# Reading the interface between a minibinder and a thioesterase

The starting design is a 63-residue minibinder that rests its first helix and a loop against a thioesterase from Silvanigrellales.

Target sequence: MNNLLNKIVIDIKWTDLDAYNHLNNSKFFDFMTEARAKYFWEFALESPIQLILHECNILFKKQYRYPNSIILEQYIENKEAASFELKYIFKSSINDDIHAEAKVKMVTFDAEKNRVCRIPKELLSLLEMKN

Starting binder sequence: MRVKSLREALKLASEIAEAEKGIPASRYKSALIIRFYDGSRRIVARVKFDNDPDPVDIEFKLN

Modelled complex:
């Protein structure tokens, strides 16, 4: 699928690990947030419309251990009138093994009116999905 | 159960599920689903372990 929005590389820090020398599960959430920030930051700065996280589904397949680096790929999968879905694939820089997959549903939100709103045109262009 | 953030909810849901199932973090391969309800301040998590048909469902309230 050529729905790739961006890819980031994250060096795992010793402080990211739990007592079992595995990446803390909460760090996956943080890294997905970083991938969204890096791709959407310009829209977020220029638009009054906010991107709100509505749902996050994570499937853990393999543990990350130190030392390693994460190759995190972010894909667009679906769009609706006021929401869109992103897919994440967490790979190992060492061997391209998939360690986790995630899906996130984002909702466009009008902060002034305190309500969900339609995806604005500027954002739609960032989310262009191949048919 | 109250949490201050979605990140805290994810961490706590994983820990509660591991404690309830007796499966150490180093051994589990699971799906974690966290859903957020706008306006209600509810967070609902479901943790599934690959070899266990019974998911652990946990509800949080966002402070």

On the binder's helix, Leu6 and Leu10 lie against target Phe29, and Leu10 also meets target Ser26. Binder Arg7 hydrogen-bonds to that serine and forms a salt bridge with target Asp30, although it sits near the like charge of target Lys27. In the loop, binder Ser26 touches target His22, and binder Tyr28 leans on target Asn25 and Phe60.

All structures and binding effects here are computed rather than measured, so they may be mistaken. Every substitution is in the binder, and each candidate is compared with the running best, initially the starting design.

## The first helix and the second strand

Does the I33Y candidate lose or gain affinity relative to the running best?

It is predicted to lose affinity. Ile33, on the binder's second strand, only grazes target Glu55 and Cys56, and with tyrosine there the binder has no reliable placement. The larger ring may not fit against the target's strand.

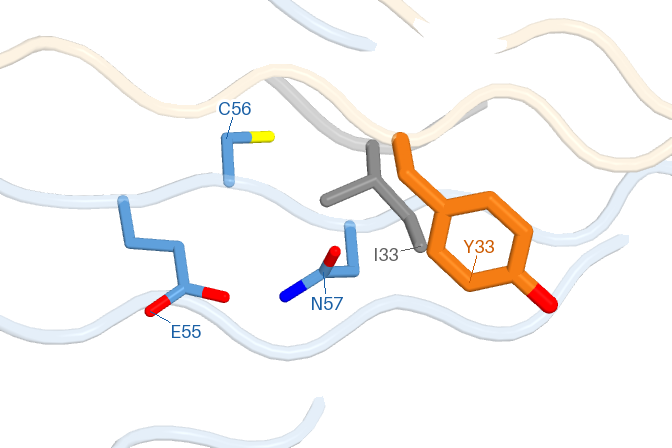
I33Y beside target Glu55, Cys56 and Asn57, with the old side chain gray, the new one orange and target residues blue. Here and below, any dashes link polar atoms that lie close in one sampled model; the text follows the consensus of the predictions, so the two can differ.

If we introduce L6G and A25E, should we expect the binder to improve?

No, expect no meaningful change. Glycine at helix position 6 gives up most of the contact with target Phe29. In the binder's loop, Ala25 brushes target Asp18 and Gln63, whereas glutamate finds no lasting partner. Neither original side chain seems essential in this setting.

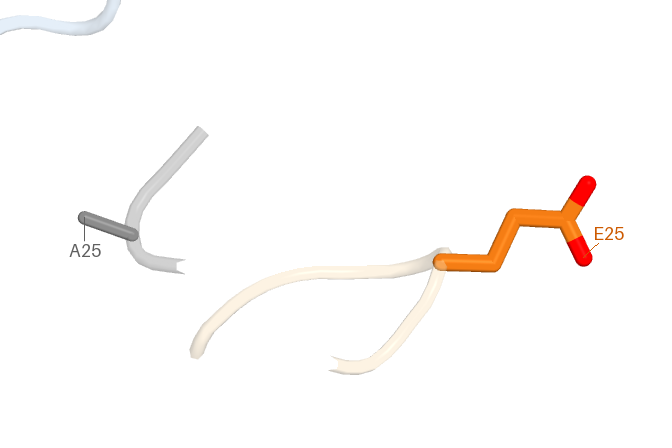
A25E, with the old binder laid onto the new pose and no target residue near enough to draw.

Would L6V be considered an affinity-maturing change?

No, predicted affinity stays flat. Valine is shorter than leucine but still reaches target Phe29 from the helix, so one nonpolar contact appears to stand in for another.

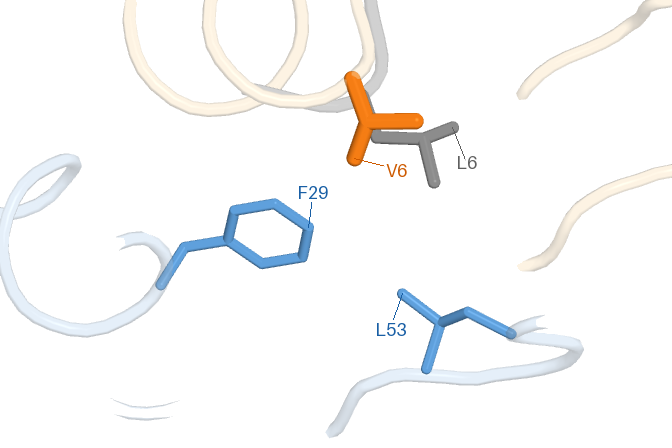
L6V with target Phe29 and Leu53.

Would L10R tighten or loosen the grip on the target?

It is expected to loosen it. Binder Leu10 sits against Ser26 and Phe29 on the target's helix, and the arginine candidate yields no trustworthy bound structure. A long, charged side chain probably suits this partly nonpolar patch poorly, since taking a charge out of water is costly.

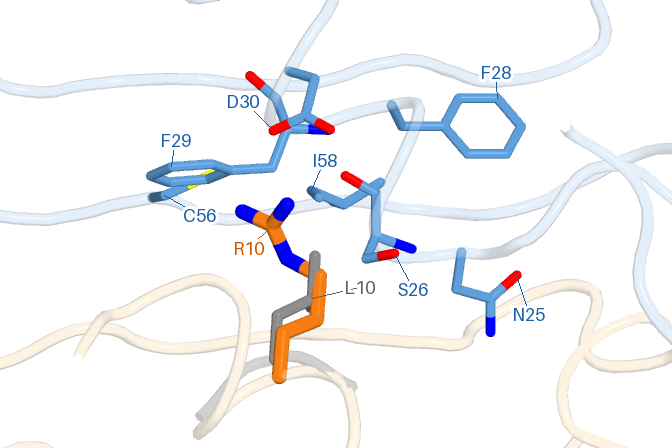
L10R laid onto the earlier pose, near target Ser26, Phe29, Asp30 and Ile58.

Does combining R7Y, S26V, S30I and L32W lose or gain affinity?

The prediction is a loss. The binder gives up helix residue Arg7, with its salt bridge to target Asp30, and loop residue Ser26, which touches target His22. On its strand, bulkier groups replace Ser30 and Leu32, which skim the target between Cys56 and Phe60. No dependable pose emerges, and the blame cannot be assigned to one substitution.

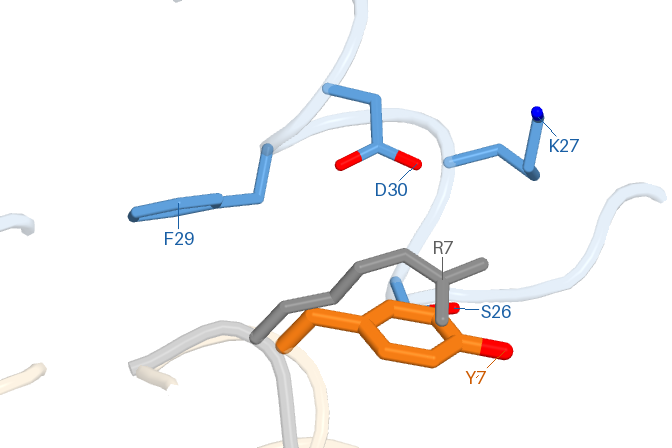
R7Y laid onto the earlier pose, with target Ser26, Lys27, Phe29 and Asp30.

If we introduce R7L and I33L, should we expect an improvement?

No, expect much the same binding. Binder Leu7 meets target Phe29 in place of arginine's polar contacts, while binder Lys11 takes over the salt bridge to target Asp30. On the strand, binder Leu33 settles against target Glu55 and Asn57. Binder Leu6 shifts from target Phe29 to His54, and binder Leu10 reaches target Cys56. These exchanges may cancel out, and the starting design remains the running best.

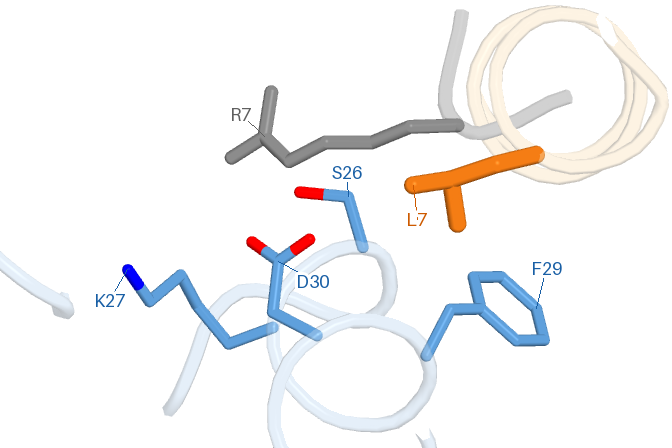
R7L with target Ser26, Lys27, Phe29 and Asp30.

## Along the target's strand

Would L32N count as an affinity-maturing change?

Yes, predicted affinity rises sharply, and this candidate becomes the running best. Binder Leu32 makes only glancing contact with target Cys56 and Asn57, whereas asparagine hydrogen-bonds to target Glu55 and rests on Asn57. Binder Ile33 now also presses on target Cys56, and binder Tyr37 on target Ile52. In this design, the new bond may help seat the whole strand.

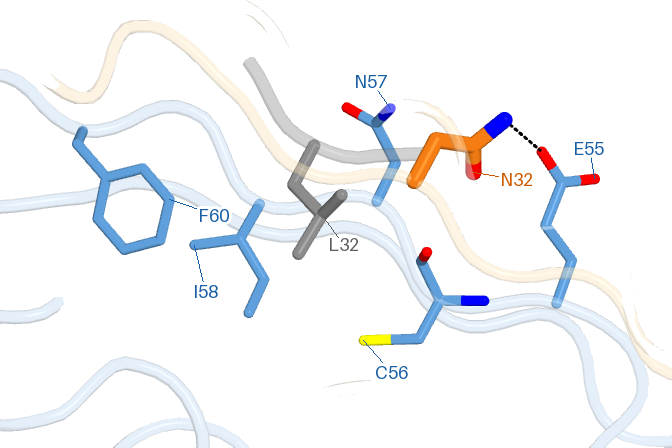
L32N with target Glu55, Cys56, Asn57, Ile58 and Phe60.

Would L6M tighten or loosen the grip?

It is predicted to tighten it, and M6 is carried forward as Met6. Both leucine and methionine at this helix position touch target Phe29 and Leu53, so the contacts alone do not explain the gain. Methionine's flexible, unbranched chain may simply fit that nonpolar surface more closely.

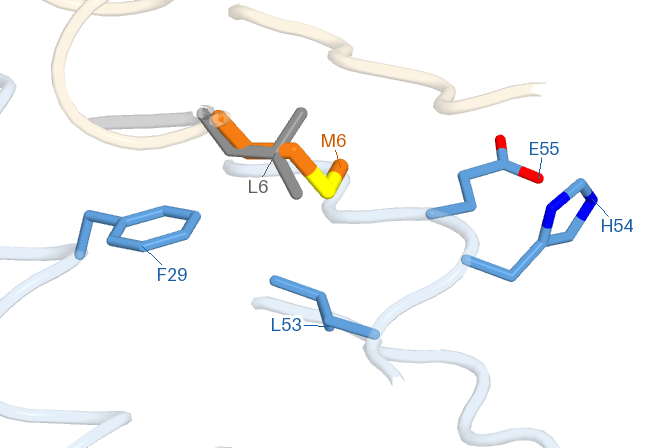
L6M with target Phe29, Leu53, His54 and Glu55.

Does the candidate with A31I, N32L, Y37L and D50Y lose or gain affinity?

It gains predicted affinity and becomes the running best. On the strand, binder Ile31 keeps alanine's backbone hydrogen bond to target Ile58 and its contact with Phe60, and adds target Asn25. Binder Leu32 loses the hydrogen bond to target Glu55 but still lies against it and Asn57.

In the binder's loops, Leu37 trades tyrosine's contacts with target Ile52 and Leu53 for His54 and Val107, and Tyr50 hydrogen-bonds to the backbone of target Phe60, where aspartate had no stable partner. Binder Leu10 also picks up target Ser26. The added contacts plausibly outweigh those lost, but no single substitution can take the credit.

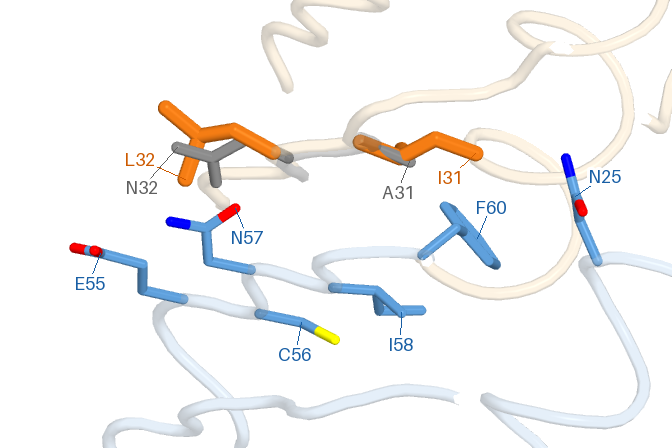
A31I and N32L with target Asn25, Glu55, Asn57, Ile58 and Phe60.

## The loop and its flanking helix and strand

If we introduce M6H, S14Q, P24F and S26Y, should we expect the binder to improve?

No, expect a steep decline. In the running best, the binder's helix sets Met6 against target Phe29 and Leu53 and hydrogen-bonds through Ser14 to target Asn25. In its loop, Pro24 rests on target Tyr20, while binder Ser26 has no persistent contact. With all four replaced, the binder cannot be placed with confidence. Lost nonpolar contact or a crowded loop could be responsible.

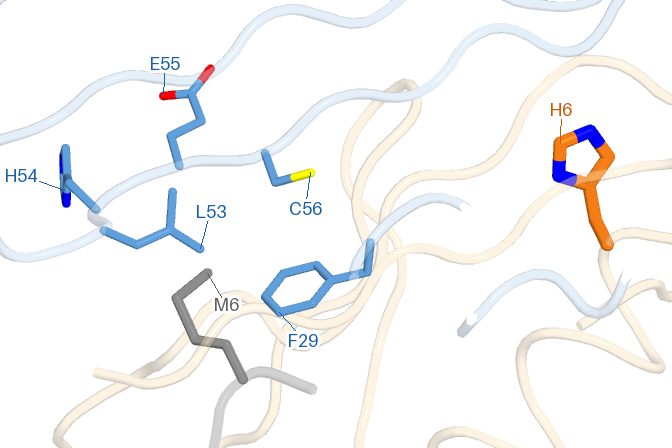
M6H laid onto the earlier pose, near target Phe29, Leu53 and His54.

Would S26N be an affinity-maturing change?

No, it severely erodes predicted affinity. Neither serine nor asparagine at this loop position holds a steady contact, and farther away target His54 exchanges binder Leu37 for binder Arg35. The contacts do not account for so large a drop, though the loop's shape may depend on a small residue here.

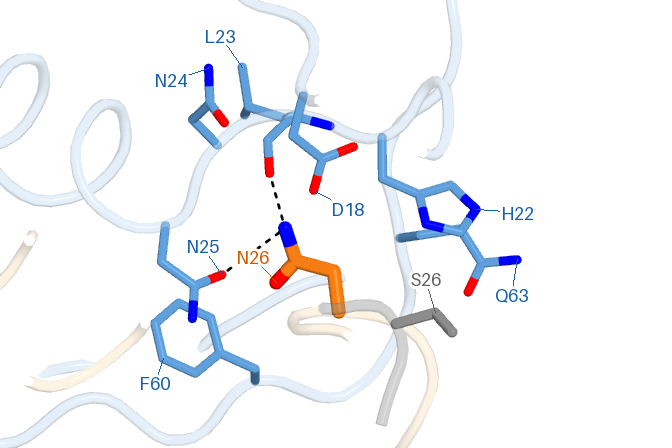
S26N with target Asp18, His22, Asn25 and Gln63.

Would L32R tighten or loosen the grip on the target?

Neither, according to the prediction, so binder Leu32 stays. Leucine lies across target Glu55 and Asn57, while arginine keeps the latter contact and forms a salt bridge with the glutamate. That bridge may only just repay the cost of drawing both charges away from water.

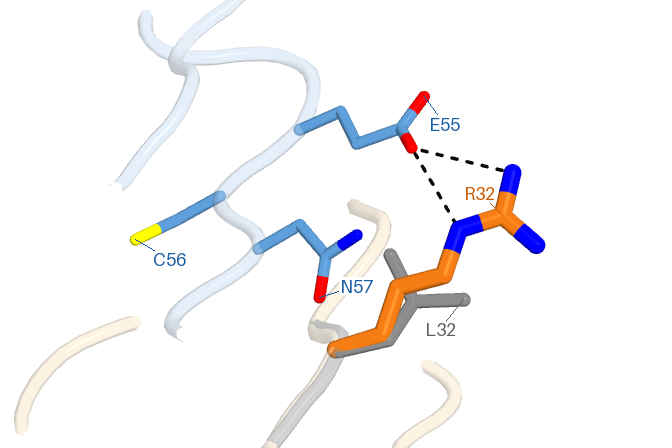
L32R with target Glu55, Cys56 and Asn57.

Do R7L, L10V, S14Q and S30W together bring a loss or a gain in affinity?

They bring a large predicted loss. On the binder's helix, Leu7 still touches target Phe29 and Asp30 but cannot form the salt bridge. Target Asn25 loses its hydrogen bond from binder position 14 and its packing against binder positions 10 and 31. On the strand, binder Trp30 meets target Leu59, as serine does.

New backbone hydrogen bonds from binder Ala25 and Ser26, and a contact between binder Arg35 and target Ile52, do not compensate. Weaker anchoring of the helix is one possible cause, but the substitutions cannot be separated.

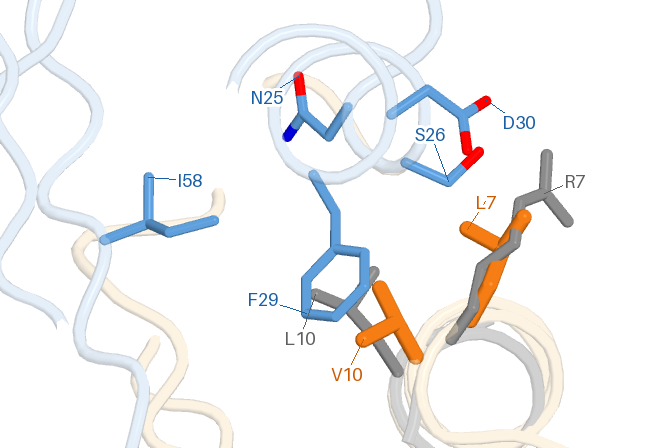
L10V and R7L with target Asn25, Ser26, Phe29, Asp30 and Ile58.

If we introduce P24A and S30V, should we expect better binding?

No, expect a large decline, with no convincing bound arrangement. In the running best, binder loop residue Pro24 lies on target Tyr20 and binder strand residue Ser30 on target Leu59. Alanine may slacken a loop that proline stiffens, or branched valine may crowd the strand.

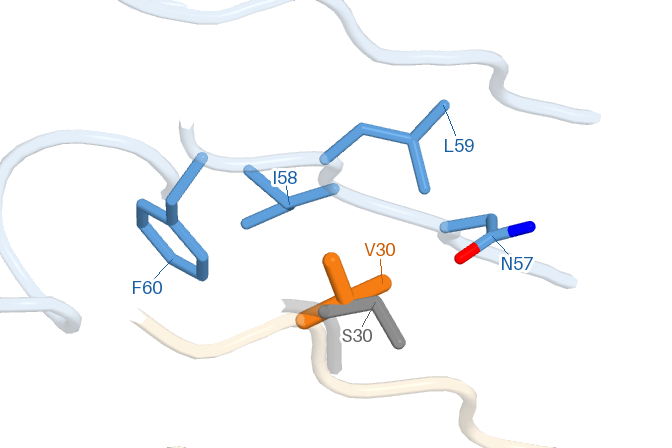
S30V laid onto the earlier pose, with target Asn57, Ile58, Leu59 and Phe60.

Would L32N be affinity-maturing in the present running best?

No, computed affinity stays level, and leucine is retained. Asparagine again hydrogen-bonds to target Glu55 and touches Asn57, the same two residues that leucine covers. The earlier benefit of this substitution evidently depends on context, perhaps because other contacts now hold the strand in place.

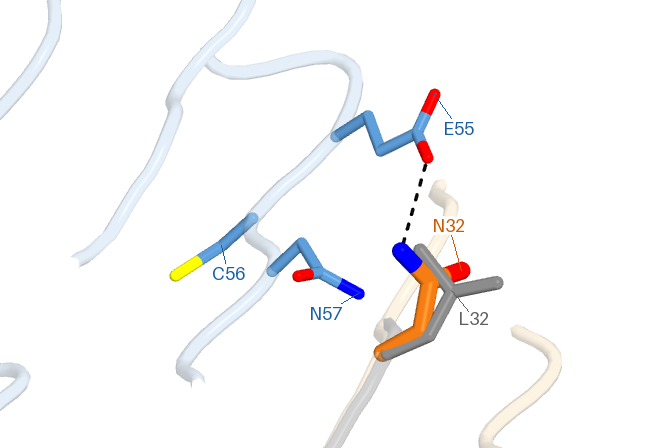
L32N with target Glu55, Cys56 and Asn57.

Would L10F with Y28I tighten or loosen the grip?

The pair is predicted to tighten it, and both are kept. On the helix, binder Phe10 retains target Ser26 and Phe29 and reaches Ile58 in place of Asn25. In the loop, binder Ile28 keeps target Phe60 but, like binder Ile31, leaves target Asn25. Binder Lys11 now meets target Ser26, and the backbones of binder Ala25 and Ser26 hydrogen-bond to target Asn25 and Gln63, respectively. The ring may span the target's helix and strand while the smaller isoleucine lets the loop settle, though their separate shares are unknown.

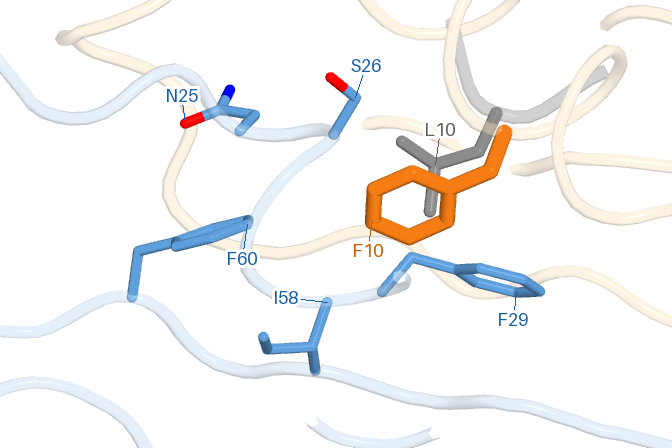
L10F with target Asn25, Ser26, Phe29, Ile58 and Phe60.

## The whole interface

That last candidate is the best overall, carrying L6M, L10F, Y28I, A31I, Y37L and D50Y, with position 32 back at leucine. Its interface is modelled with confidence, and it is predicted to bind far better than the start.

Final binder sequence: MRVKSMREAFKLASEIAEAEKGIPASRIKSILIIRFLDGSRRIVARVKFYNDPDPVDIEFKLN

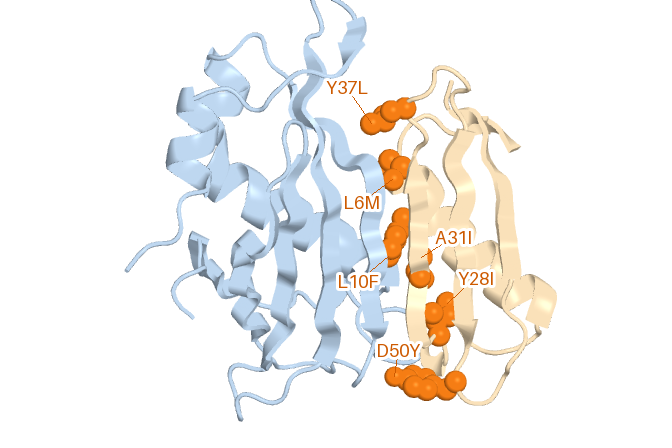
The final complex, with the target pale blue, the binder pale orange and side chains that differ from the start as orange spheres.

The predictions favor a binder strand that pairs with the target's, joining the backbones of binder Lys29, Ile31, Ile33 and Arg35 to target Phe60, Ile58, Cys56 and His54. Binder position 32 accepts leucine, asparagine or arginine in the later design. Binder Ile31, Leu37 and Tyr50 are favored as a group.

On the binder's helix, they favor nonpolar side chains facing target Phe29, Leu53 and Ile58: methionine at position 6 and phenylalanine at 10, the latter together with Ile28 in the loop. The best design also keeps polar partners for target Asp30 and Asn25 in binder Arg7 and Ser14, although an early candidate tolerates losing that arginine.

The predictions argue against arginine at binder position 10, tyrosine at 33 and asparagine at 26. They also favor leaving binder Ser14, Pro24 and Ser30 alone, though that evidence comes only from combined substitutions.